Biochemist: One methionine stands out in this site, surrounded by aromatic side chains from the binder. The target is protein FAM72 from Glomeromycetes, possibly just one domain of it, and the binder is a 68-residue minibinder.

Target: MEEGIEVEVEVEEEEEEEEEEEEEEEEMNNNEIQSIRDRDFHCRSKTVCKLNCAHCDSRVCVRGMKAMLLADTNVELYSTDVPPLSVQLVGKDYMTQNCKCKIRDVACLTCGNVIGYHITQPCHQCMESCNNGHLWMFHTAVVTSEERKDIEGKTLLWANIPRAEKDIEVMNIEDDEKVDYEFCCR

Starting binder: NRREERIFLRLLQLSFGIFREFYRENKGNFTEEELYEKIRKRLGGRFSEEQLRRVARHYYEAYGSSAQ

Predicted complex (target, then binder):
Amino acid sequence: MEEGIEVEVEVEEEEEEEEEEEEEEEEMNNNEIQSIRDRDFHCRSKTVCKLNCAHCDSRVCVRGMKAMLLADTNVELYSTDVPPLSVQLVGKDYMTQNCKCKIRDVACLTCGNVIGYHITQPCHQCMESCNNGHLWMFHTAVVTSEERKDIEGKTLLWANIPRAEKDIEVMNIEDDEKVDYEFCCR
Amino acid sequence: NRREERIFLRLLQLSFGIFREFYRENKGNFTEEELYEKIRKRLGGRFSEEQLRRVARHYYEAYGSSAQ
């Protein structure tokens, strides 16, 4: 089953969001403010996961969140807030069955298997609903996960994760990524 | 070319929260220039004008008043 924006997360939803409300006429660090708000989508207590393609074991994500679809909370996925590592969009956009989001399949760059999807155009319902705002999804059946640890070995939580653009594990891999993706997708 | 697409995808994810709030505040009634200015206020020092306009165009074509 494929779905639009993954919206609901398994959080103790009530306990984390109101206190935070954006107290910021602090307009200066707009990007930091936006990152803090992204973390406050009722997902503070969620652990951060690293994901590998289940078929070839290539690392495809270091910022995964276990989540569930709003349209069907029995469907669980991993979502992320940055274009994943070592993947490629394949095929054409198509609409999801449960809502009118346009999505596109995401394939592992190493082995070519489809492992998830990217929401290219959220539907109006998803634009108005409360969700985590992640546009990249992985199917739980085709990735393996492990908890991401900080430098002290403690489980990293989404409440404590650096912004995607400042995440050293993302930056290091992306800085090494100078290859032509078309060339690598043989 | 592929670098431009990766930057676009990163910007799309980064700007999505900004766009959703703007969309809700304006109830879907906005111009491309209004959206561009909102995104530029938040992300202007980190992305080029061309990149920010591409993202604003993307959202405007999908959800703006001309998308009827």

Structural biologist: That is the target's M127. The binder's first helix runs from there past L135 to P83, while its second reaches E165 and its third lies by T120 to P122. None of these binders has been made or assayed, so structures and outcomes alike are computed. Each mutant is compared with the parent, the best design so far, and its substitutions are kept only if it comes out ahead.

Biochemist: Briefly, what do L9M and R20L in the first helix do to binding?

Structural biologist: They are predicted to impair it severely. L9 nestles against the target's P83, L89 and W136, whereas M9 finds no stable partner. L20 still touches M127 and adds G133, but cannot make arginine's hydrogen bond to N131. The binder shifts, gaining contacts around E165 while its Q13 and Y23 lose hydrogen bonds. Either substitution could be responsible.

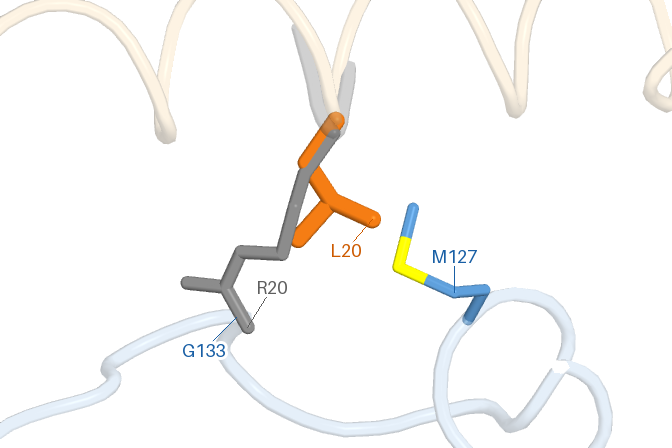
R20L near M127 and G133, with the old binder overlaid on the new pose, the old side chain gray, the new one orange and target residues blue. The close-ups each come from a single predicted structure, whose polar contacts are dashed; the text counts only contacts that most of the models share.

Biochemist: So if I introduce R10K and Q13D in that helix, does binding go down?

Structural biologist: Yes, the predicted drop is steep, and the binder cannot be placed reliably. In the parent, R10 forms a salt bridge with the target's E174, and Q13 hydrogen-bonds to the backbone of G133 and L135. Aspartate is shorter and lacks the amide donor, a plausible but unproven cause.

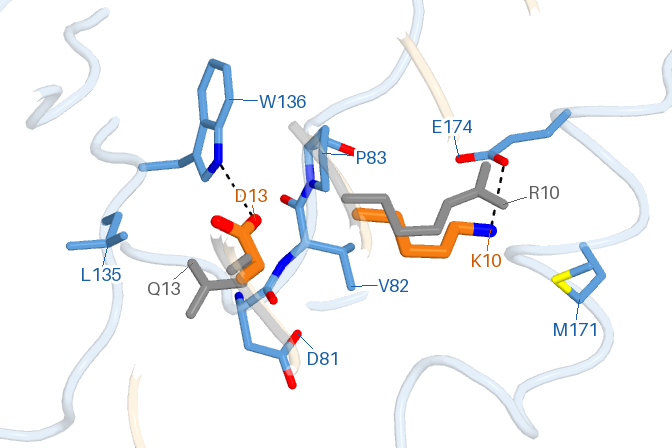
Q13D and R10K, with target residues including D81, P83, L135 and E174.

Biochemist: In your opinion, do L9Q and Q13E push affinity up or down?

Structural biologist: Down, in the model, and the binder sits differently. Polar Q9 gives up leucine's hydrophobic contacts. E13 touches only the target's P83, without the backbone bonds. Glutamate has glutamine's shape but cannot ordinarily donate a hydrogen bond, which may matter here.

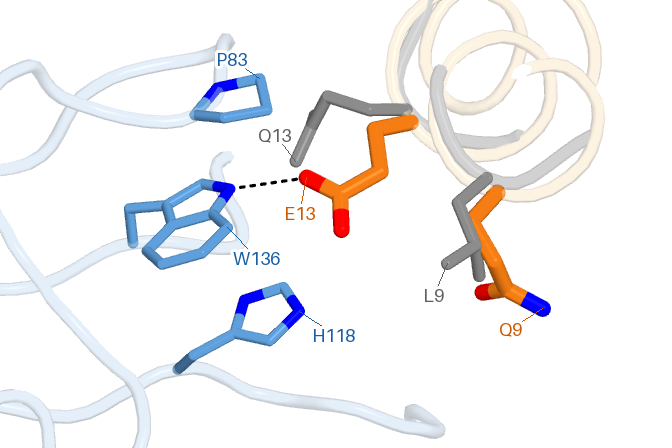
Q13E and L9Q near the target's P83, H118 and W136, with the old binder overlaid on the new pose.

Biochemist: Do R24K and A62W raise, lower or preserve binding?

Structural biologist: They are expected to lower it. In the first helix, K24 rests against the target's E128 without arginine's bonds to the M127 and S129 backbone. In the third, W62 keeps alanine's contact with Q121 and reaches K102. The binder moves and its L9 leaves L89, perhaps because of the added bulk.

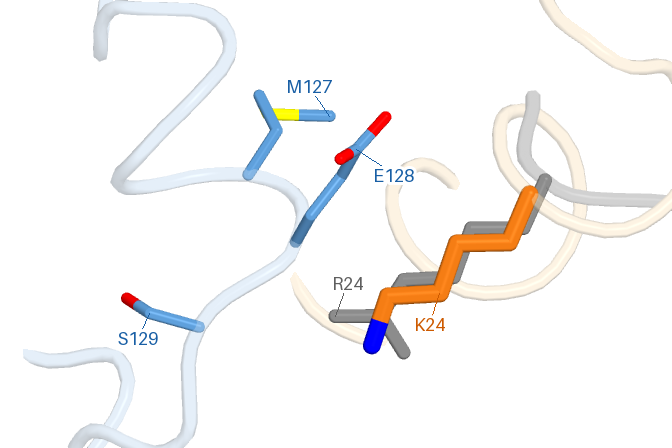
R24K beside the target's M127, E128 and S129.

Biochemist: Were the binder to carry L9I and I18Q, both in the first helix, how would it fare?

Structural biologist: Likely worse than the parent, by prediction. I9 keeps the target's P83 and W136 but misses L89, and the shift costs binder R10 its P83 contact and H58 its bond to T120. Position 18 has no lasting target contact either way. Isoleucine's branching may fit poorly, though I18Q could also disturb the fold.

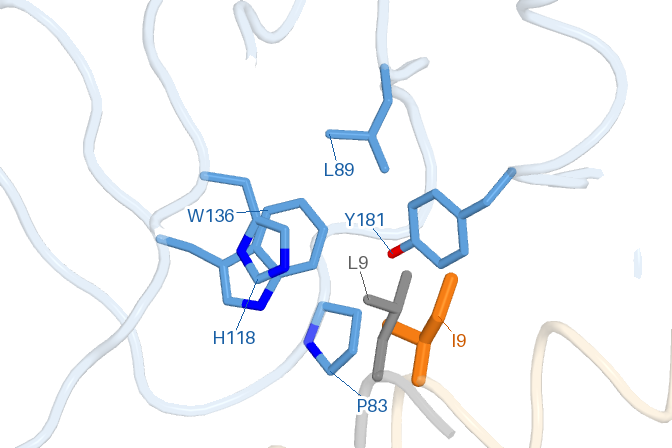
L9I with target residues including P83, L89 and W136.

Biochemist: How does the mutant with L9K and K41R stack up against the parent?

Structural biologist: Far behind in predicted binding, and in a different pose. K9 loses all of leucine's packing, while position 41, in the second helix, engages the target with neither side chain. I suspect the hydrophobic patch accommodates a charge badly.

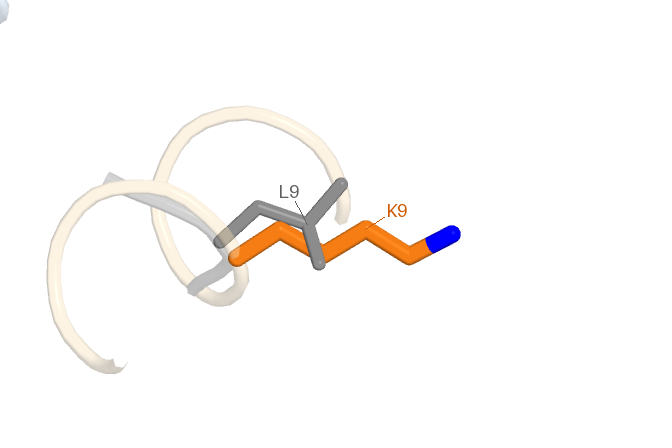
L9K, with the old binder overlaid on the new pose and no target residue near enough to draw.

Biochemist: What about Q13M with F16M?

Structural biologist: They badly impair predicted binding, leaving no trustworthy pose. The parent's F16, mid-way along the first helix, lies against the target's P122, M127, G133 and L135. Two flexible methionines replace that rigid ring and the Q13 amide, and I cannot separate the losses.

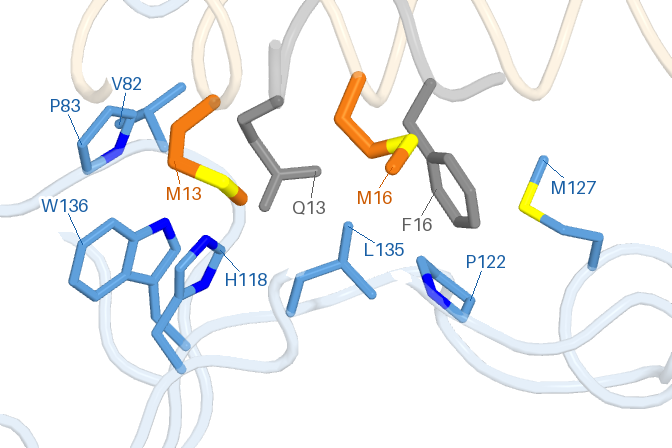
Q13M and F16M, with target residues including P83, P122, M127 and L135.

Biochemist: If I introduce L12Q and E50K, does binding go down?

Structural biologist: No, it is predicted to go up, and this becomes the parent. In the first helix, L12 only grazes the target's L135. Q12 packs against it and hydrogen-bonds to H118 and the T120 backbone, so an amide seems to suit this polar edge. Position 50, in the third helix, makes no lasting contact, though its charge reversal could contribute.

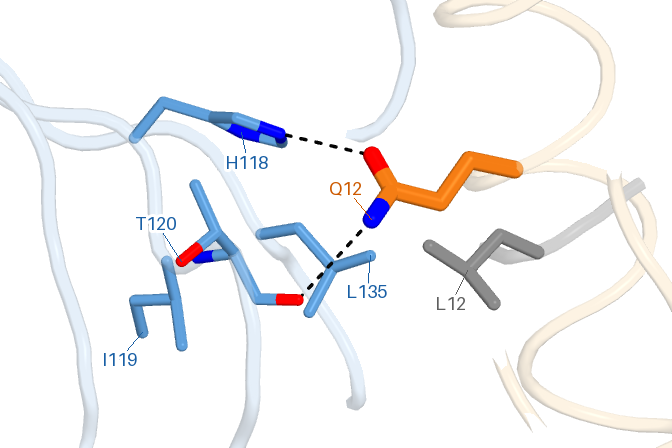
L12Q beside the target's H118, I119, T120 and L135.

Biochemist: Which way would you say R6Q and F16A push affinity?

Structural biologist: Sharply down, by computation, with a different pose. R6, early in the first helix, bonds to the backbone of the target's P83 and P84 and pairs with E177. Q6 does neither. A16 loses all the ring's contacts, presumably being too small to fill its place.

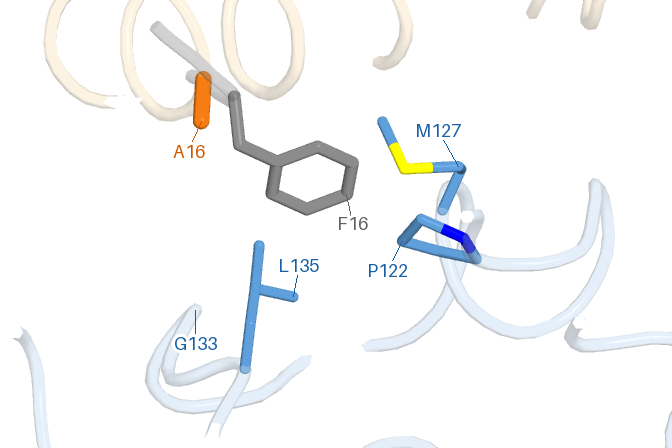
F16A with the target's P122, M127, G133 and L135.

Biochemist: Do F19Y and A62I raise binding, lower it or leave it alone?

Structural biologist: They lower it in the prediction. Y19, in the first helix, still meets the target's M127, and I62 still meets Q121. The binder shifts slightly enough to keep both, with its Y63 trading Q121 for C123. These contacts don't explain the decline.

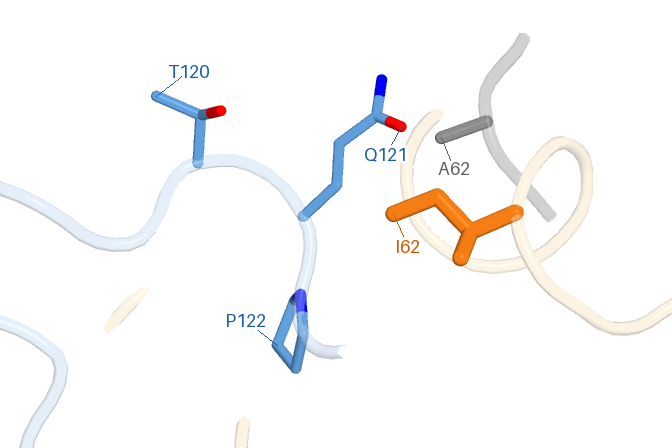
A62I beside the target's T120, Q121 and P122.

Biochemist: How would a binder carrying R6Q and A62I fare?

Structural biologist: Likely on par with the parent, the model says. Q6 again loses arginine's bonds, I62 stays on the target's Q121, and binder R46 regains packing against E165. Since this pair is tolerated, F16A and F19Y become the likelier culprits in the previous two mutants.

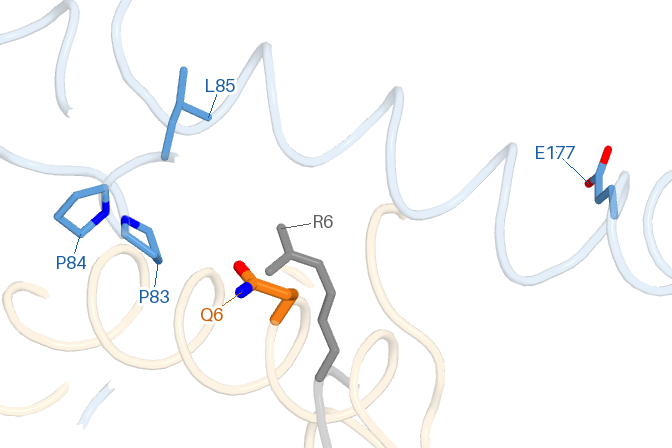
R6Q with the target's P83, P84, L85 and E177.

Biochemist: How does R3A with L14E compare?

Structural biologist: Roughly level in predicted binding, so the parent stays. Both lie in the first helix, where R3 only brushes the target's K178 and L14 its E165. A3 loses that touch, and E14 puts a like charge near E165. Both positions seem peripheral enough to absorb this.

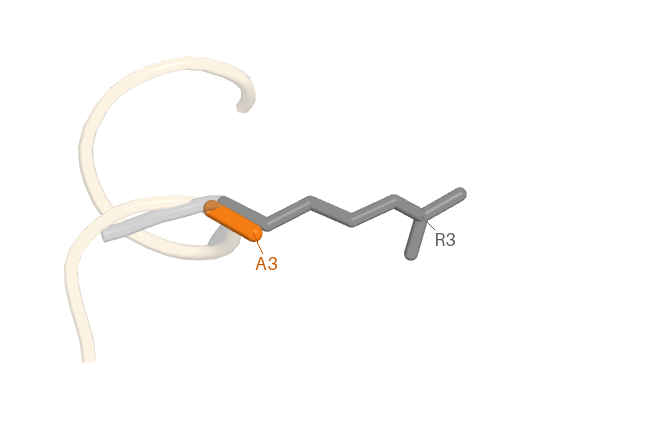
R3A, with the old binder overlaid on the new pose and no target residue within drawing range.

Biochemist: In brief, Q13V and Y23F?

Structural biologist: A large predicted loss. V13 touches the target's P83 but cannot bond to G133 or L135. F23, late in the first helix, keeps its packing on H124 and M127 but lacks the hydroxyl that bonds to H124. The binder shifts, and its R6 loses its backbone bonds too.

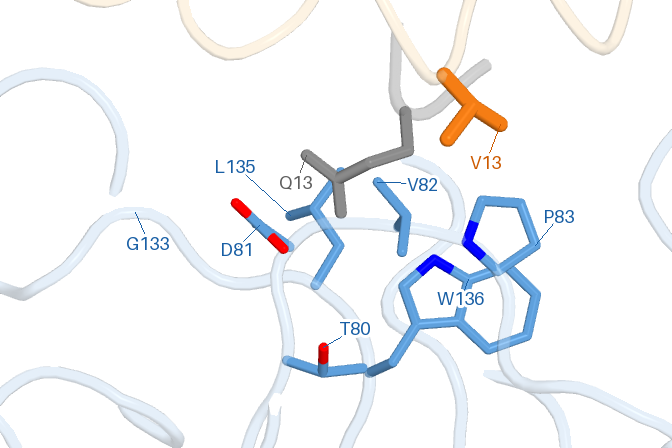
Q13V with target residues including D81, P83, G133 and L135.

Biochemist: And if I introduce R3D and Q13M, does binding drop?

Structural biologist: Yes, heavily, in the model. D3 has no lasting contact. M13 lies against the target's D81, V82 and P83 without glutamine's hydrogen bonds, while binder Q12 loses its bond to T120 and F16 leaves G133. Position 3 tolerates alanine, so I infer that packing cannot replace the Q13 amide.

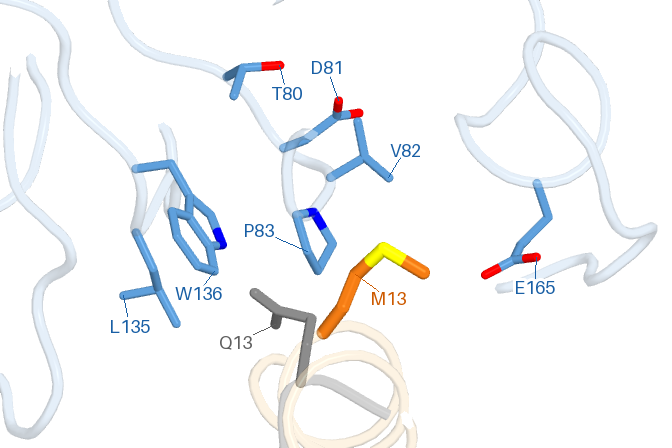
Q13M with target residues including D81, V82, P83 and L135.

Biochemist: What is your view of R6Y and Y59W: affinity up or down?

Structural biologist: Up, as computed, making this the parent. Y6 gives up the E177 salt bridge but spreads over the target's P83, L85, E174 and V179, and hydrogen-bonds to E174. In the third helix, W59 reaches P122 and L135, where tyrosine has no stable contact. Both rings plausibly bury more hydrophobic surface, outweighing the loss of binder L9's contact with L89 and Q12's bond to T120. Neither can take sole credit.

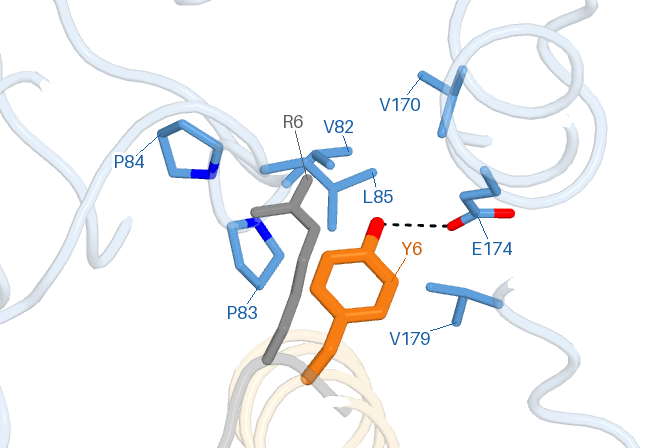
R6Y with target residues including P83, L85, E174 and V179.

Biochemist: Do R3T and F16Y raise, lower or preserve binding?

Structural biologist: They are predicted to preserve it, so neither is kept. T3 settles against the target's V179, which arginine only skims. Y16 holds P122, G133 and L135 but not M127, and binder W59 leaves L135. Unlike alanine or methionine, tyrosine retains the ring, which may be what counts.

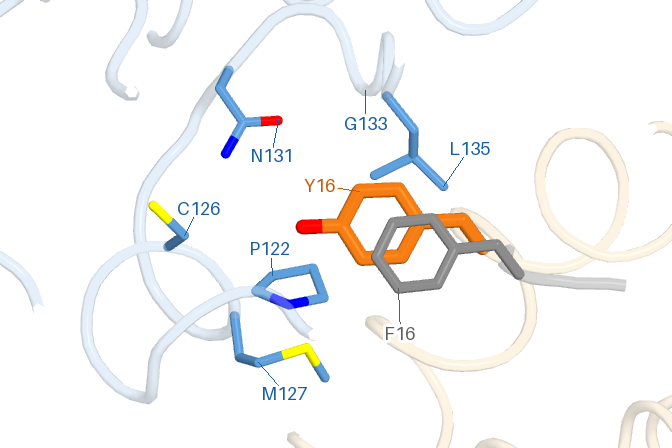
F16Y with target residues including P122, M127, G133 and L135.

Biochemist: Suppose the binder carries R24L and F47Y?

Structural biologist: Its expected binding matches the parent's, which stays. L24 keeps the target's E128 but loses the M127 and S129 backbone bonds. Binder R20 takes those over, releasing N131, which may compensate. Y47, in a loop, loses phenylalanine's contact with Y181.

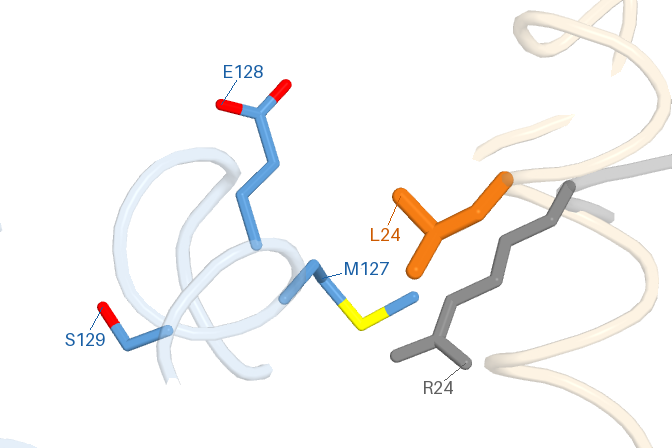
R24L beside the target's M127, E128 and S129.

Biochemist: Where does the mutant with Y23W and S48K stand?

Structural biologist: About level with the parent in the prediction. W23 loses the hydrogen bond to the target's H124 but covers H124, M127 and E128, so broader packing may offset it. Loop position 48 makes no lasting contact before or after. Neither substitution is kept.

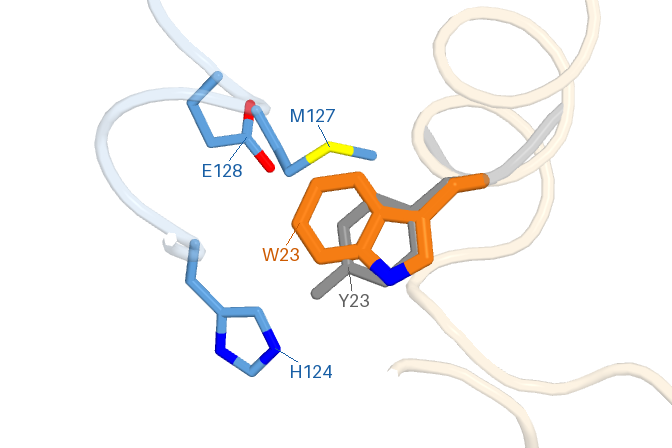
Y23W beside the target's H124, M127 and E128, with the old binder overlaid on the new pose.

Biochemist: Which design is best overall?

Structural biologist: The one carrying R6Y, L12Q, E50K and Y59W. Its predicted binding is far better than the starting design's, and its interface is modelled with confidence.

Final binder: NRREEYIFLRLQQLSFGIFREFYRENKGNFTEEELYEKIRKRLGGRFSEKQLRRVARHWYEAYGSSAQ

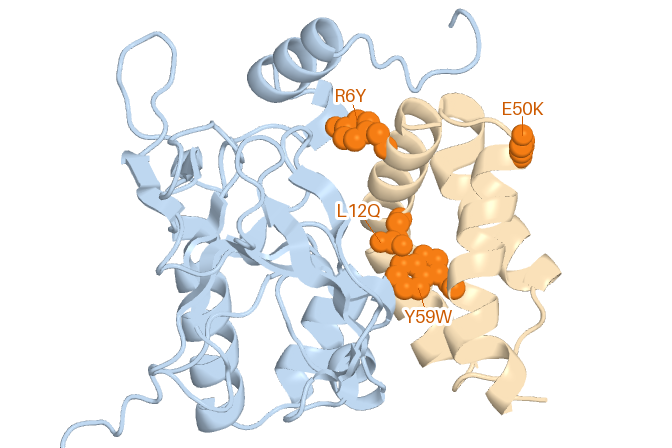
The whole final complex, with the target pale blue, the binder pale orange and side chains that differ from the start as orange spheres.

Biochemist: What does this target want from a binder?

Structural biologist: The predictions favor an interface carried by the first helix, though paired substitutions make each assignment an inference. They favor leucine at binder position 9 against the target's P83 and W136, glutamine at 13 for the G133 and L135 backbone, and an aromatic ring at 16 between P122 and L135. Glutamine at 12 suits H118, while tyrosine at 6 and tryptophan at 59 together extend the packing. Around M127, they support keeping the binder's F19, R20 and a large aromatic at 23, and the best design also retains R10's salt bridge to E174.

Binder positions 3, 14, 24, 47 and 48 look more forgiving. Avoid replacing L9 or Q13, even with close relatives, or removing the ring at 16, and be wary of tyrosine at 19 and tryptophan at 62.